Editing an antibody against a putative LytTR family protein

The target is a putative LytTR family DNA-binding protein from Flavihumibacter petaseus, possibly just one domain: MENETIMQIDQIWVRKRGSLIPVPVMAIQYISVVNQHCMIHAGEFTLQVRYNLGTLQEWLPNDVFFRVHRKYVVNAKFVTTLRRNSVNIGEMQFPLSRANRRRLFEVLSQNRIGRRRRKASKPGLGA

The starting antibody Fv, the first reference for comparison, is: VH: EVQLQESGPSLVKPSQTLSLTCSVTGDSIEYNVWSWIRKFPGNKLEYMGYILYGDYTGYHPSLKSRISITRDTSKNQYYLQLNSVTTEDTATYYCASSGLAVWGAGTTVTVSS VL: DIVLTQSPATLSVTPGDSVSLSCRASQSVYSNLHWYQQKSHESPRLLIKYASQRASGIPSRFSGSGSGTDFTLSINSVETEDFGMYFCQQNDEEHPTFGGGTKLEIK

A model of the two together, with the target as the first chain:
């Protein structure tokens, strides 16, 4: 089989109570740290799992999921408002360190400003 | 701010497809999570499913064979289809914003011959 | 499914009373427990999210507490607009489920 296409991860598998549970990457809105556990907020449910935040972050696309604070990773696709020291997903407000703001701002600005046409001739967005 | 309004038929015959529309104002459905919930006679609430960006959906397991949630971002509307209904599907149907924070007014659907 | 059991089913009080409504989960939901109010002929209104966080615009007389399996909604000095149904809802690891409700009615 010709394998030029890299397999993309559509979901991650996390251990909870001895079982492996699939979490769709697209559904993850944010991940938080509470009492030595991570809370994965996905779709309309939340999974509390025993992983450190850095480990979960490594499993997720780093151009979509951003560490905004030592206790939070957010999915940029869900960000609604960027403030000086915070970022929102709807009503949810997350603290944002100055160091992490720059990276998140660059991603959000690209989506808002539009891409310059340099190397922008990617096909495949036919209606 | 965000407002949601359900619309669709109030009466559906058994074995038919129930189709409902949720019209959203004050926020774009291109973002966040958008849900359907129903309330049966007797005040029992059941979460049905959601849709989010990229048209990704998640459904209640008991409904997975009969339910479809879709959207039209140009109209800022999302839709519920429930196939092969029975009288047990008689309920008030609600659409709701992310986190179930804001609910529509609800629309009552009776499934009856 | 995670079963949420609310008690009492009906609570009759006089305006000005302070009350507590109970929600018990069949297994730990940690703090993934939320409270809603639904008055007659209205849609549900989110009161408390994540066990203890008041939603935007909710009066301070409403408060929530608990974790794990036992949760409480407290209303300090019930007002006439507070009568109606109260539901708890969990969203831990599985699809969301709701409790059967507590009706708060005037004595």
């Amino acid at each position: 089989m010709e394998n030029e296409t890299i397999m993309q991860i559509d979901q991650i598998w996390v251990r909870k109570r001895g079982s492996l549970i699939p979490v769709p990457v697209m559904a993850i809105q944010y991940i938080s740290v509470v009492n030595q556990h991570c809370m994965i907020h996905a779709g309309e449910f939340t999974l509390q799992v025993r992983y450190n935040l850095g480990t979960l972050q490594e499993w997720l696309p780093n151009d979509v999921f951003f560490r905004v604070h030592r206790k939070y990773v957010v999915n940029a696709k869900f960000v609604t408002t960027l403030r000086r020291n915070s970022v929102n997903i709807g009503e949810m407000q997350f603290p944002l360190s100055r160091a992490n703001r720059r990276r998140l701002f660059e991603v959000l600005s690209q989506n808002r400003i539009g891409r310059r046409r340099r190397k922008a001739s990617k096909p495949g967005l036919g209606a | 701010e965000v407002q949601l309004q359900e619309s669709g038929p109030s009466l559906v015959k058994p074995s038919q497809t129930l189709s409902l529309t949720c019209s959203v104002t004050g926020d774009s459905i291109e973002y966040n999570v958008w849900s359907w919930i129903r309330k049966f006679p007797g005040n029992k609430l059941e979460y049905m499913g959601y849709i989010l960006y990229g048209d990704y959906t998640g459904y209640h397991p008991s409904l997975k064979s009969r339910i479809s949630i879709t959207r039209d971002t140009s109209k800022n509307q999302y839709y519920l289809q429930l196939n092969s209904v029975t009288t047990e599907d008689t309920a008030t149907y609600y659409c709701a914003s992310s986190g179930l924070a804001v609910w529509g007014a609800g629309t009552t659907v009776t499934v009856s011959s | 499914d995670i079963v949420l059991t609310q008690s009492p089913a009906t609570l009759s009080v006089t305006p000005g009373d302070s009350v507590s409504l109970s929600c018990r989960a069949s297994q730990s939901v940690y703090s993934n427990l939320h409270w809603y109010q639904q008055k007659s002929h209205e849609s549900p209104r989110l009161l408390i999210k994540y066990a203890s966080q008041r939603a935007s615009g909710i009066p301070s007389r409403f408060s929530g507490s608990g974790s794990g399996t036992d949760f409480t909604l407290s209303i300090n000095s019930v007002e006439t607009e507070d009568f109606g149904m109260y539901f708890c809802q969990q969203n831990d690891e599985e699809h969301p489920t709701f409790g059967g409700g507590t009706k708060l009615e005037i004595k």

The site spans the target's strand residues Phe45 to Gln48, the adjoining loop at Gly43 and Glu44, basic Lys16 and Arg17, and a largely nonpolar patch around Met26, Ala27 and Phe78. Numbering is sequential along each chain, and antibody residues are marked heavy or light. All structures and binding changes come from a model's prediction of each interface, not from measurement.

Q: What does heavy Ala101Ile with light Tyr30Met do? Ala101 has no lasting contact, while Tyr30 rests against target Gln48.

A: The mutant is a far poorer predicted binder. The model cannot place it reliably, so there are no contacts to show which edit is responsible.

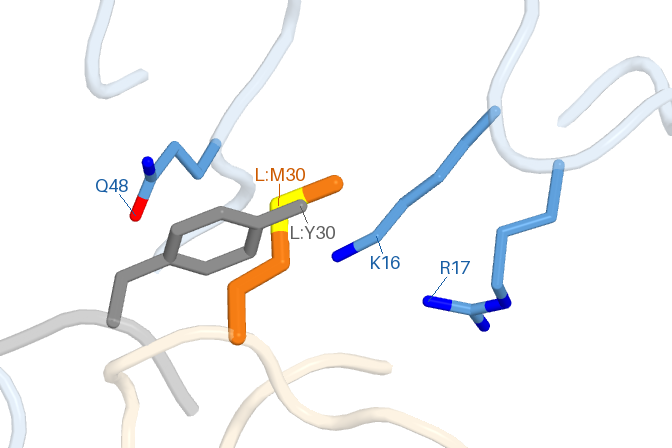
Light Tyr30Met near target Lys16, Arg17 and Gln48, with the old side chain gray, the new one orange and target residues blue. The close-ups each come from a single predicted structure, whose polar contacts are dashed; the text counts only contacts that most of the models share.

Q: How does heavy Asn32Trp/Tyr50Ser/Tyr53Phe fare? Asn32 grazes target Phe78, Thr80 and Ile89, and Tyr50 covers Gly43 and Glu44. Tyr53 touches Met26, Lys77 and Phe78 and hydrogen-bonds to the Met26 backbone.

A: The modelled interaction gets much weaker, with no dependable binding geometry. Added bulk, a missing ring and a missing hydroxyl are all possible causes.

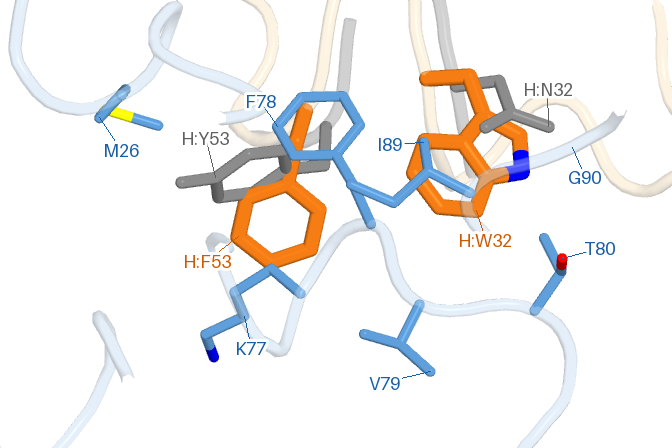
Heavy Tyr53Phe and Asn32Trp, overlaid on the reference pose, near target Met26, Phe78 and Ile89.

Q: What follows from heavy Leu52His with light Tyr30Gln? Leu52 lies against target Ala27 and Phe78, and Tyr30 against Gln48.

A: By the model, this mutant is far less likely to bind, and its placement is uncertain. Polar histidine may suit that greasy patch poorly, though the glutamine could also contribute.

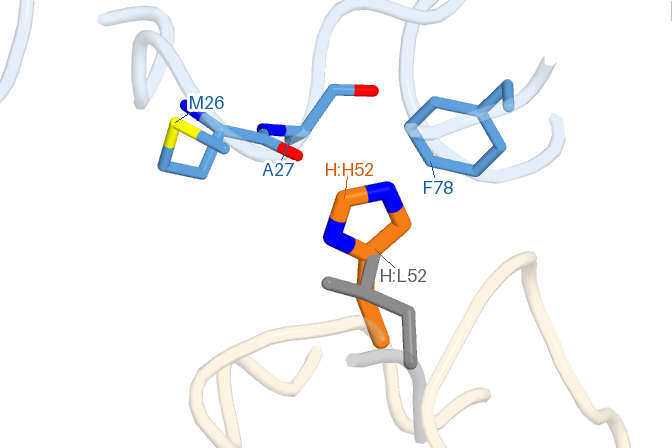
Heavy Leu52His beside target Met26, Ala27 and Phe78.

Q: What about heavy Asn32Ile with light Tyr50Trp? Asn32 only skims the target, and light Tyr50 hydrogen-bonds to target His41.

A: The pair is predicted to be neutral and is not kept. Ile32 meets target Ile89 and Trp50 touches His41 and Thr46, but hydrogen bonds to His41 and Met26 disappear. Gains and losses may cancel.

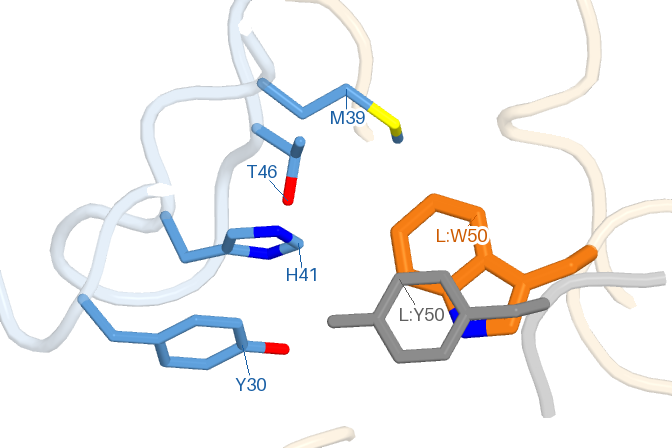
Light Tyr50Trp near target Met39, His41 and Thr46.

Q: How does light Asn91Leu/Pro96Tyr compare? Asn91 touches target Phe45 and hydrogen-bonds to the backbones of Glu44 and Thr46. Pro96 sits against Glu44.

A: It is predicted to destabilize the complex severely, and no trustworthy pose emerges. Leucine's side chain cannot hydrogen-bond, and tyrosine may crowd the Glu44 loop.

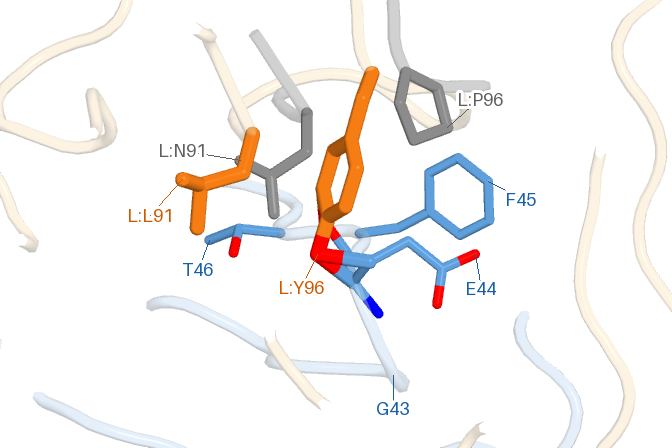
Light Asn91Leu/Pro96Tyr beside target Gly43 to Thr46.

Q: What does light Tyr30Glu/Pro96Leu do? The original residues contact target Gln48 and Glu44, respectively.

A: This mutant is a better predicted binder and becomes the reference. Both contacts persist and light Glu94 reaches target Phe45, while heavy Tyr50 loses Glu44. An acid near target Lys16 and Arg17 may be favorable, though leucine could equally explain the gain.

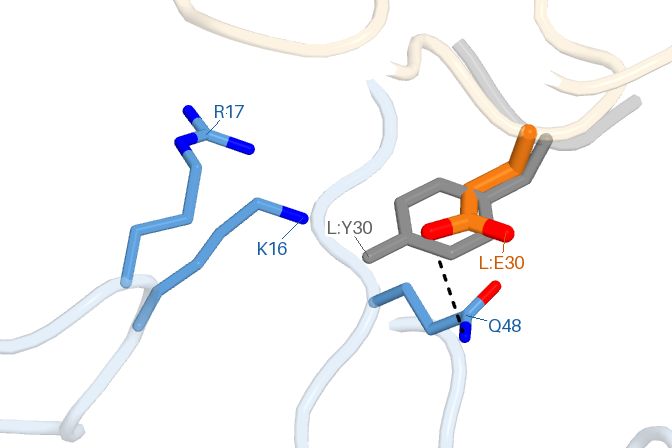
Light Tyr30Glu near target Lys16, Arg17 and Gln48.

Q: What happens with heavy Asp55Asn and light Asp92Lys? Asp55 has no regular partner, while Asp92 forms salt bridges with target Lys16 and Arg17.

A: The edits are predicted to be strongly deleterious, leaving the pose unresolved. A lysine facing two basic residues is probably repelled.

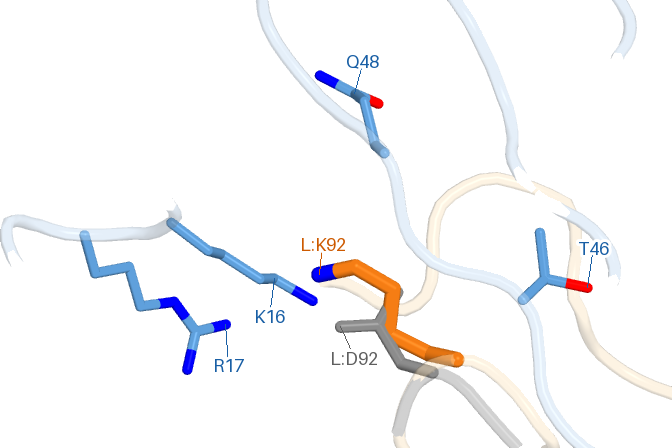
Light Asp92Lys near target Lys16, Arg17, Thr46 and Gln48.

Q: How does heavy Ser28Ala/Tyr50Arg fare? Ser28 makes no consistent contact, and Tyr50 lies over target Gly43.

A: The modelled interaction gets weaker. Ala28 stays clear, Arg50 merely brushes target Ala42, Glu44 and Phase45's region, and heavy Ser35 loses its hydrogen bond to Glu44. A flat ring probably covers this loop better than flexible arginine.

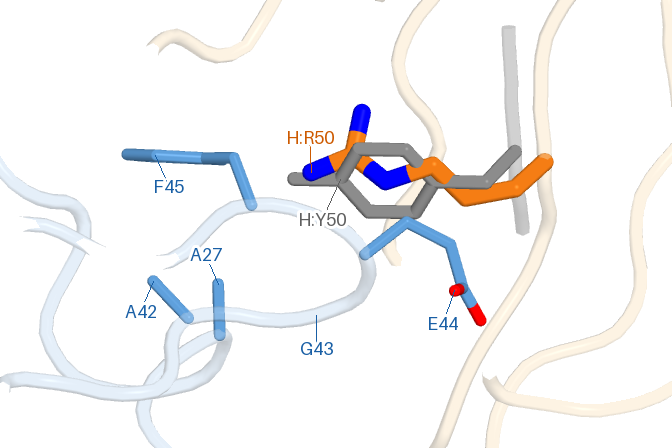
Heavy Tyr50Arg near target Ala27 and Ala42 to Phe45.

Q: What about heavy Tyr50Arg/Leu100Ile with light Glu30Tyr? The outgoing residues touch target Gly43, Glu44 (faintly) and Gln48, respectively.

A: The result is a poorer predicted binder. The Ile100 backbone hydrogen-bonds to Glu44 and Tyr30 keeps Gln48, but heavy Tyr53 leaves Phe78. Arg50 touches Glu44 without forming a salt bridge and, shared with the previous mutant, is the likeliest liability.

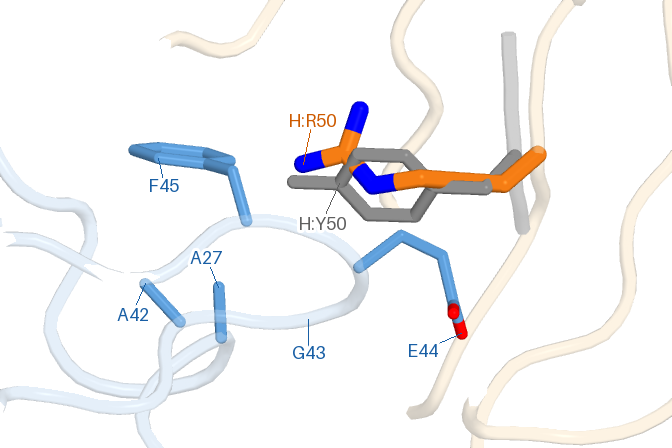
Heavy Tyr50Arg beside target Gly43, Glu44 and Phe45.

Q: What does heavy Tyr31Lys/Val33Ser with light Glu30Tyr do? Tyr31 has no steady partner, Val33 touches target Gly43 and Glu44, and Glu30 touches Gln48.

A: The modelled interaction is essentially unchanged, so the reference stays. Lys31 hydrogen-bonds to the target's Val79 backbone, Ser33 replaces heavy Ser35 in bonding to Glu44, and Tyr30 touches Arg17 and Gln48. Any heavy-chain benefit may be offset by giving up the acid.

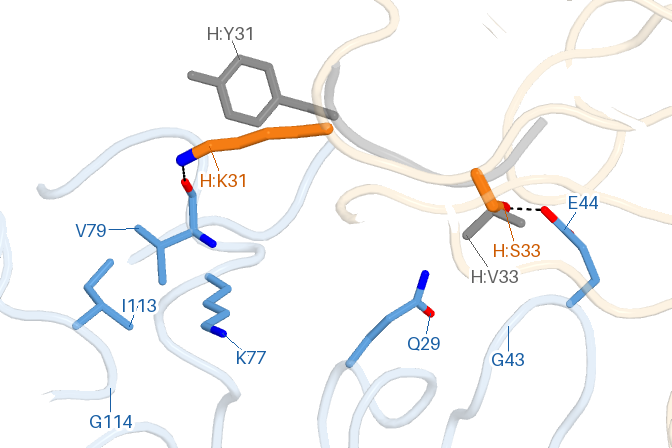
Heavy Tyr31Lys/Val33Ser near target Gly43, Glu44, Lys77 and Val79.

Q: How does heavy Ser98Asn with light Glu30Lys compare? Ser98 grazes target Glu44, and Glu30 rests against Gln48.

A: Binding becomes far less likely, by the model, which finds no convincing arrangement. Lysine may be repelled by target Lys16 and Arg17, or the larger asparagine may crowd Glu44.

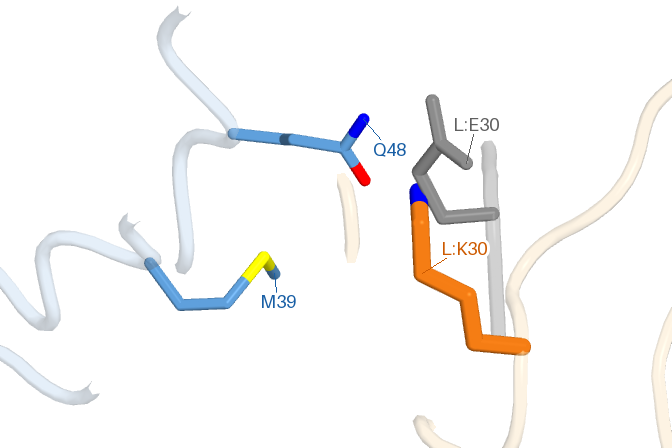
Light Glu30Lys near target Met39 and Gln48.

Q: What follows from heavy Tyr31Lys/Gly54Asn with light Asp92Ser? Tyr31 makes no lasting contact, Gly54 skims target Met26, and Asp92 pairs with Lys16 and Arg17.

A: These edits are predicted to stabilize the complex and are carried forward. Asn54 settles against Met26, Lys31 finds no stable partner, and Ser92 only brushes Lys16, Thr46 and Leu47. Asn54 may supply the gain, although it is not tested alone. The Asp92 salt bridges prove dispensable here, perhaps because light Glu30 offers another acid nearby.

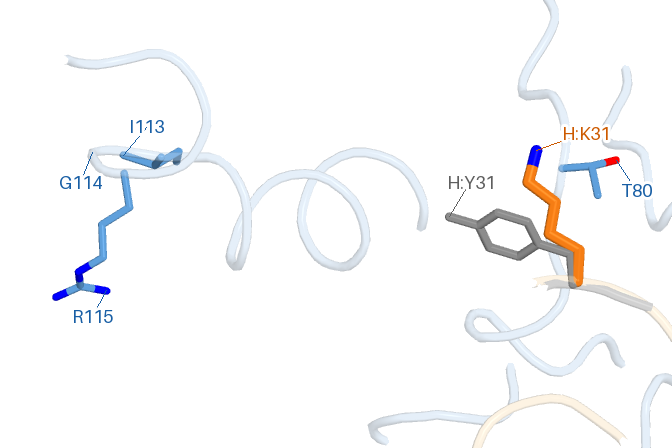
Heavy Tyr31Lys near target Thr80 and Ile113 to Arg115.

Q: What does heavy Val33Ser/Ala101Lys do? Val33 contacts target Gly43 and Glu44, while Ala101 has no regular contact.

A: The modelled interaction gets stronger, making this the reference. Lys101 forms a salt bridge with target Glu91, a plausible source of the gain. Ser33 hardly reaches Glu44 and heavy Ser35 loses its bond there, but heavy Tyr50 and Leu52 gain contact with that loop, and heavy Lys31 meets Thr80.

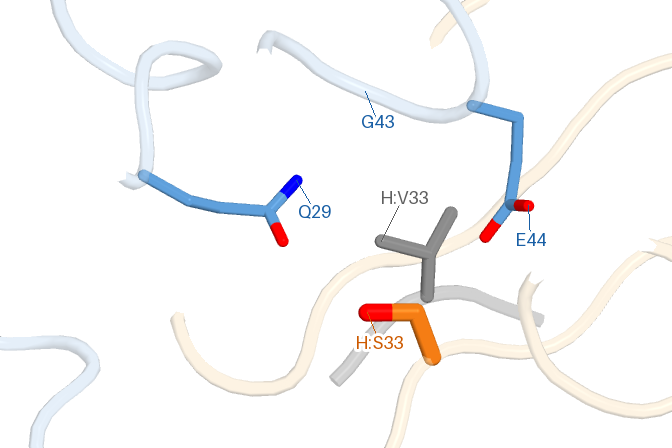
Heavy Val33Ser near target Gln29, Gly43 and Glu44.

Q: How does light Asn32His/Glu93Val fare? Asn32 hydrogen-bonds to the target's Thr46 backbone, and Glu93 lightly touches Phe45 and Thr46.

A: The pair is predicted to be deleterious and is dropped. His32 leans against target Met39 and Thr46 without the hydrogen bond, and Val93 just grazes Phe45. Losing that bond, or an acid near the basic patch, may explain the decline.

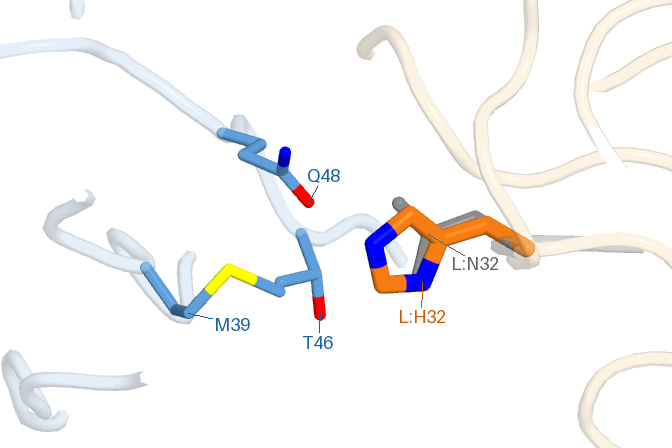
Light Asn32His near target Met39, Thr46 and Gln48.

Q: What about heavy Asn54Gln with light Ser28Arg? Asn54 now hydrogen-bonds to the target's Met26 backbone and touches Phe78, while the Ser28 backbone bonds to Arg17.

A: This mutant is less likely to bind, by the model, and is set aside. Both hydrogen bonds vanish, along with heavy Tyr53's bond to Phe78 and light Glu30's salt bridge to Lys16. Glutamine may be too long, and arginine may be repelled by the basic patch.

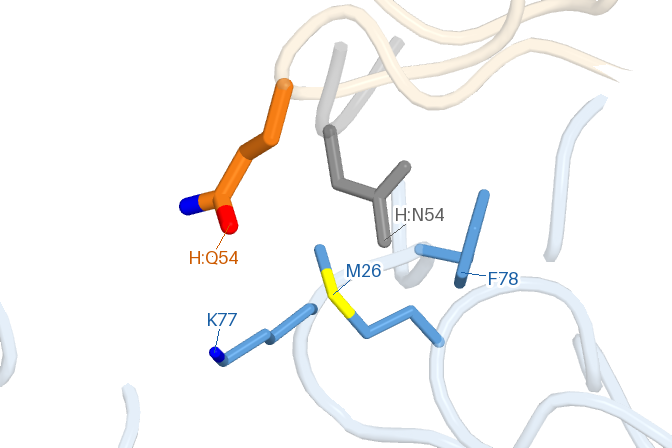
Heavy Asn54Gln near target Met26, Lys77 and Phe78.

The best design carries heavy Tyr31Lys/Val33Ser/Gly54Asn/Ala101Lys and light Tyr30Glu/Asp92Ser/Pro96Leu. It has a confidently modelled interface and is a far better predicted binder than the start: VH: EVQLQESGPSLVKPSQTLSLTCSVTGDSIEKNSWSWIRKFPGNKLEYMGYILYNDYTGYHPSLKSRISITRDTSKNQYYLQLNSVTTEDTATYYCASSGLKVWGAGTTVTVSS VL: DIVLTQSPATLSVTPGDSVSLSCRASQSVESNLHWYQQKSHESPRLLIKYASQRASGIPSRFSGSGSGTDFTLSINSVETEDFGMYFCQQNSEEHLTFGGGTKLEIK

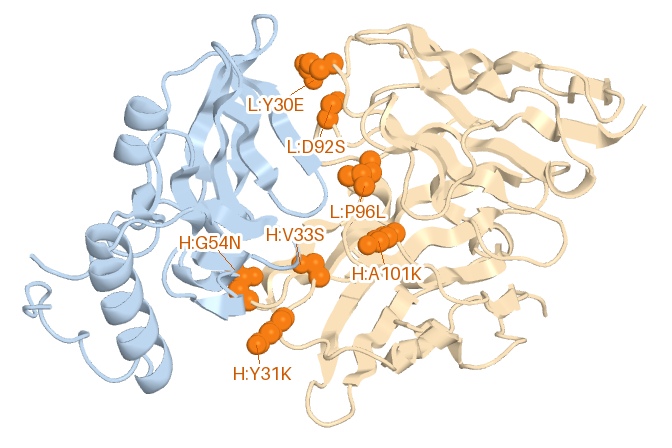
The final complex, with the target pale blue, the antibody pale orange and changed side chains as orange spheres.

Although edits are never tested singly, the predictions favor a consistent pattern. The target's Met26, Ala27 and Phe78 patch suits nonpolar and aromatic side chains at heavy 52, 53 and 56, with a short amide at heavy 54. The Gly43 and Glu44 loop suits tyrosine at heavy 50, leucine at light 96 and a backbone hydrogen bond from heavy Gly99. Asparagines at light 32 and 91 bond to the target's backbone at Glu44 and Thr46. Charges are best matched, with light Glu30 facing target Lys16 and Arg17, and heavy Lys101 facing Glu91. The predictions argue against positive charges at light 28, 30 or 92, against losing the ring at heavy 50, and against enlarging the asparagines that bond to the target's backbone.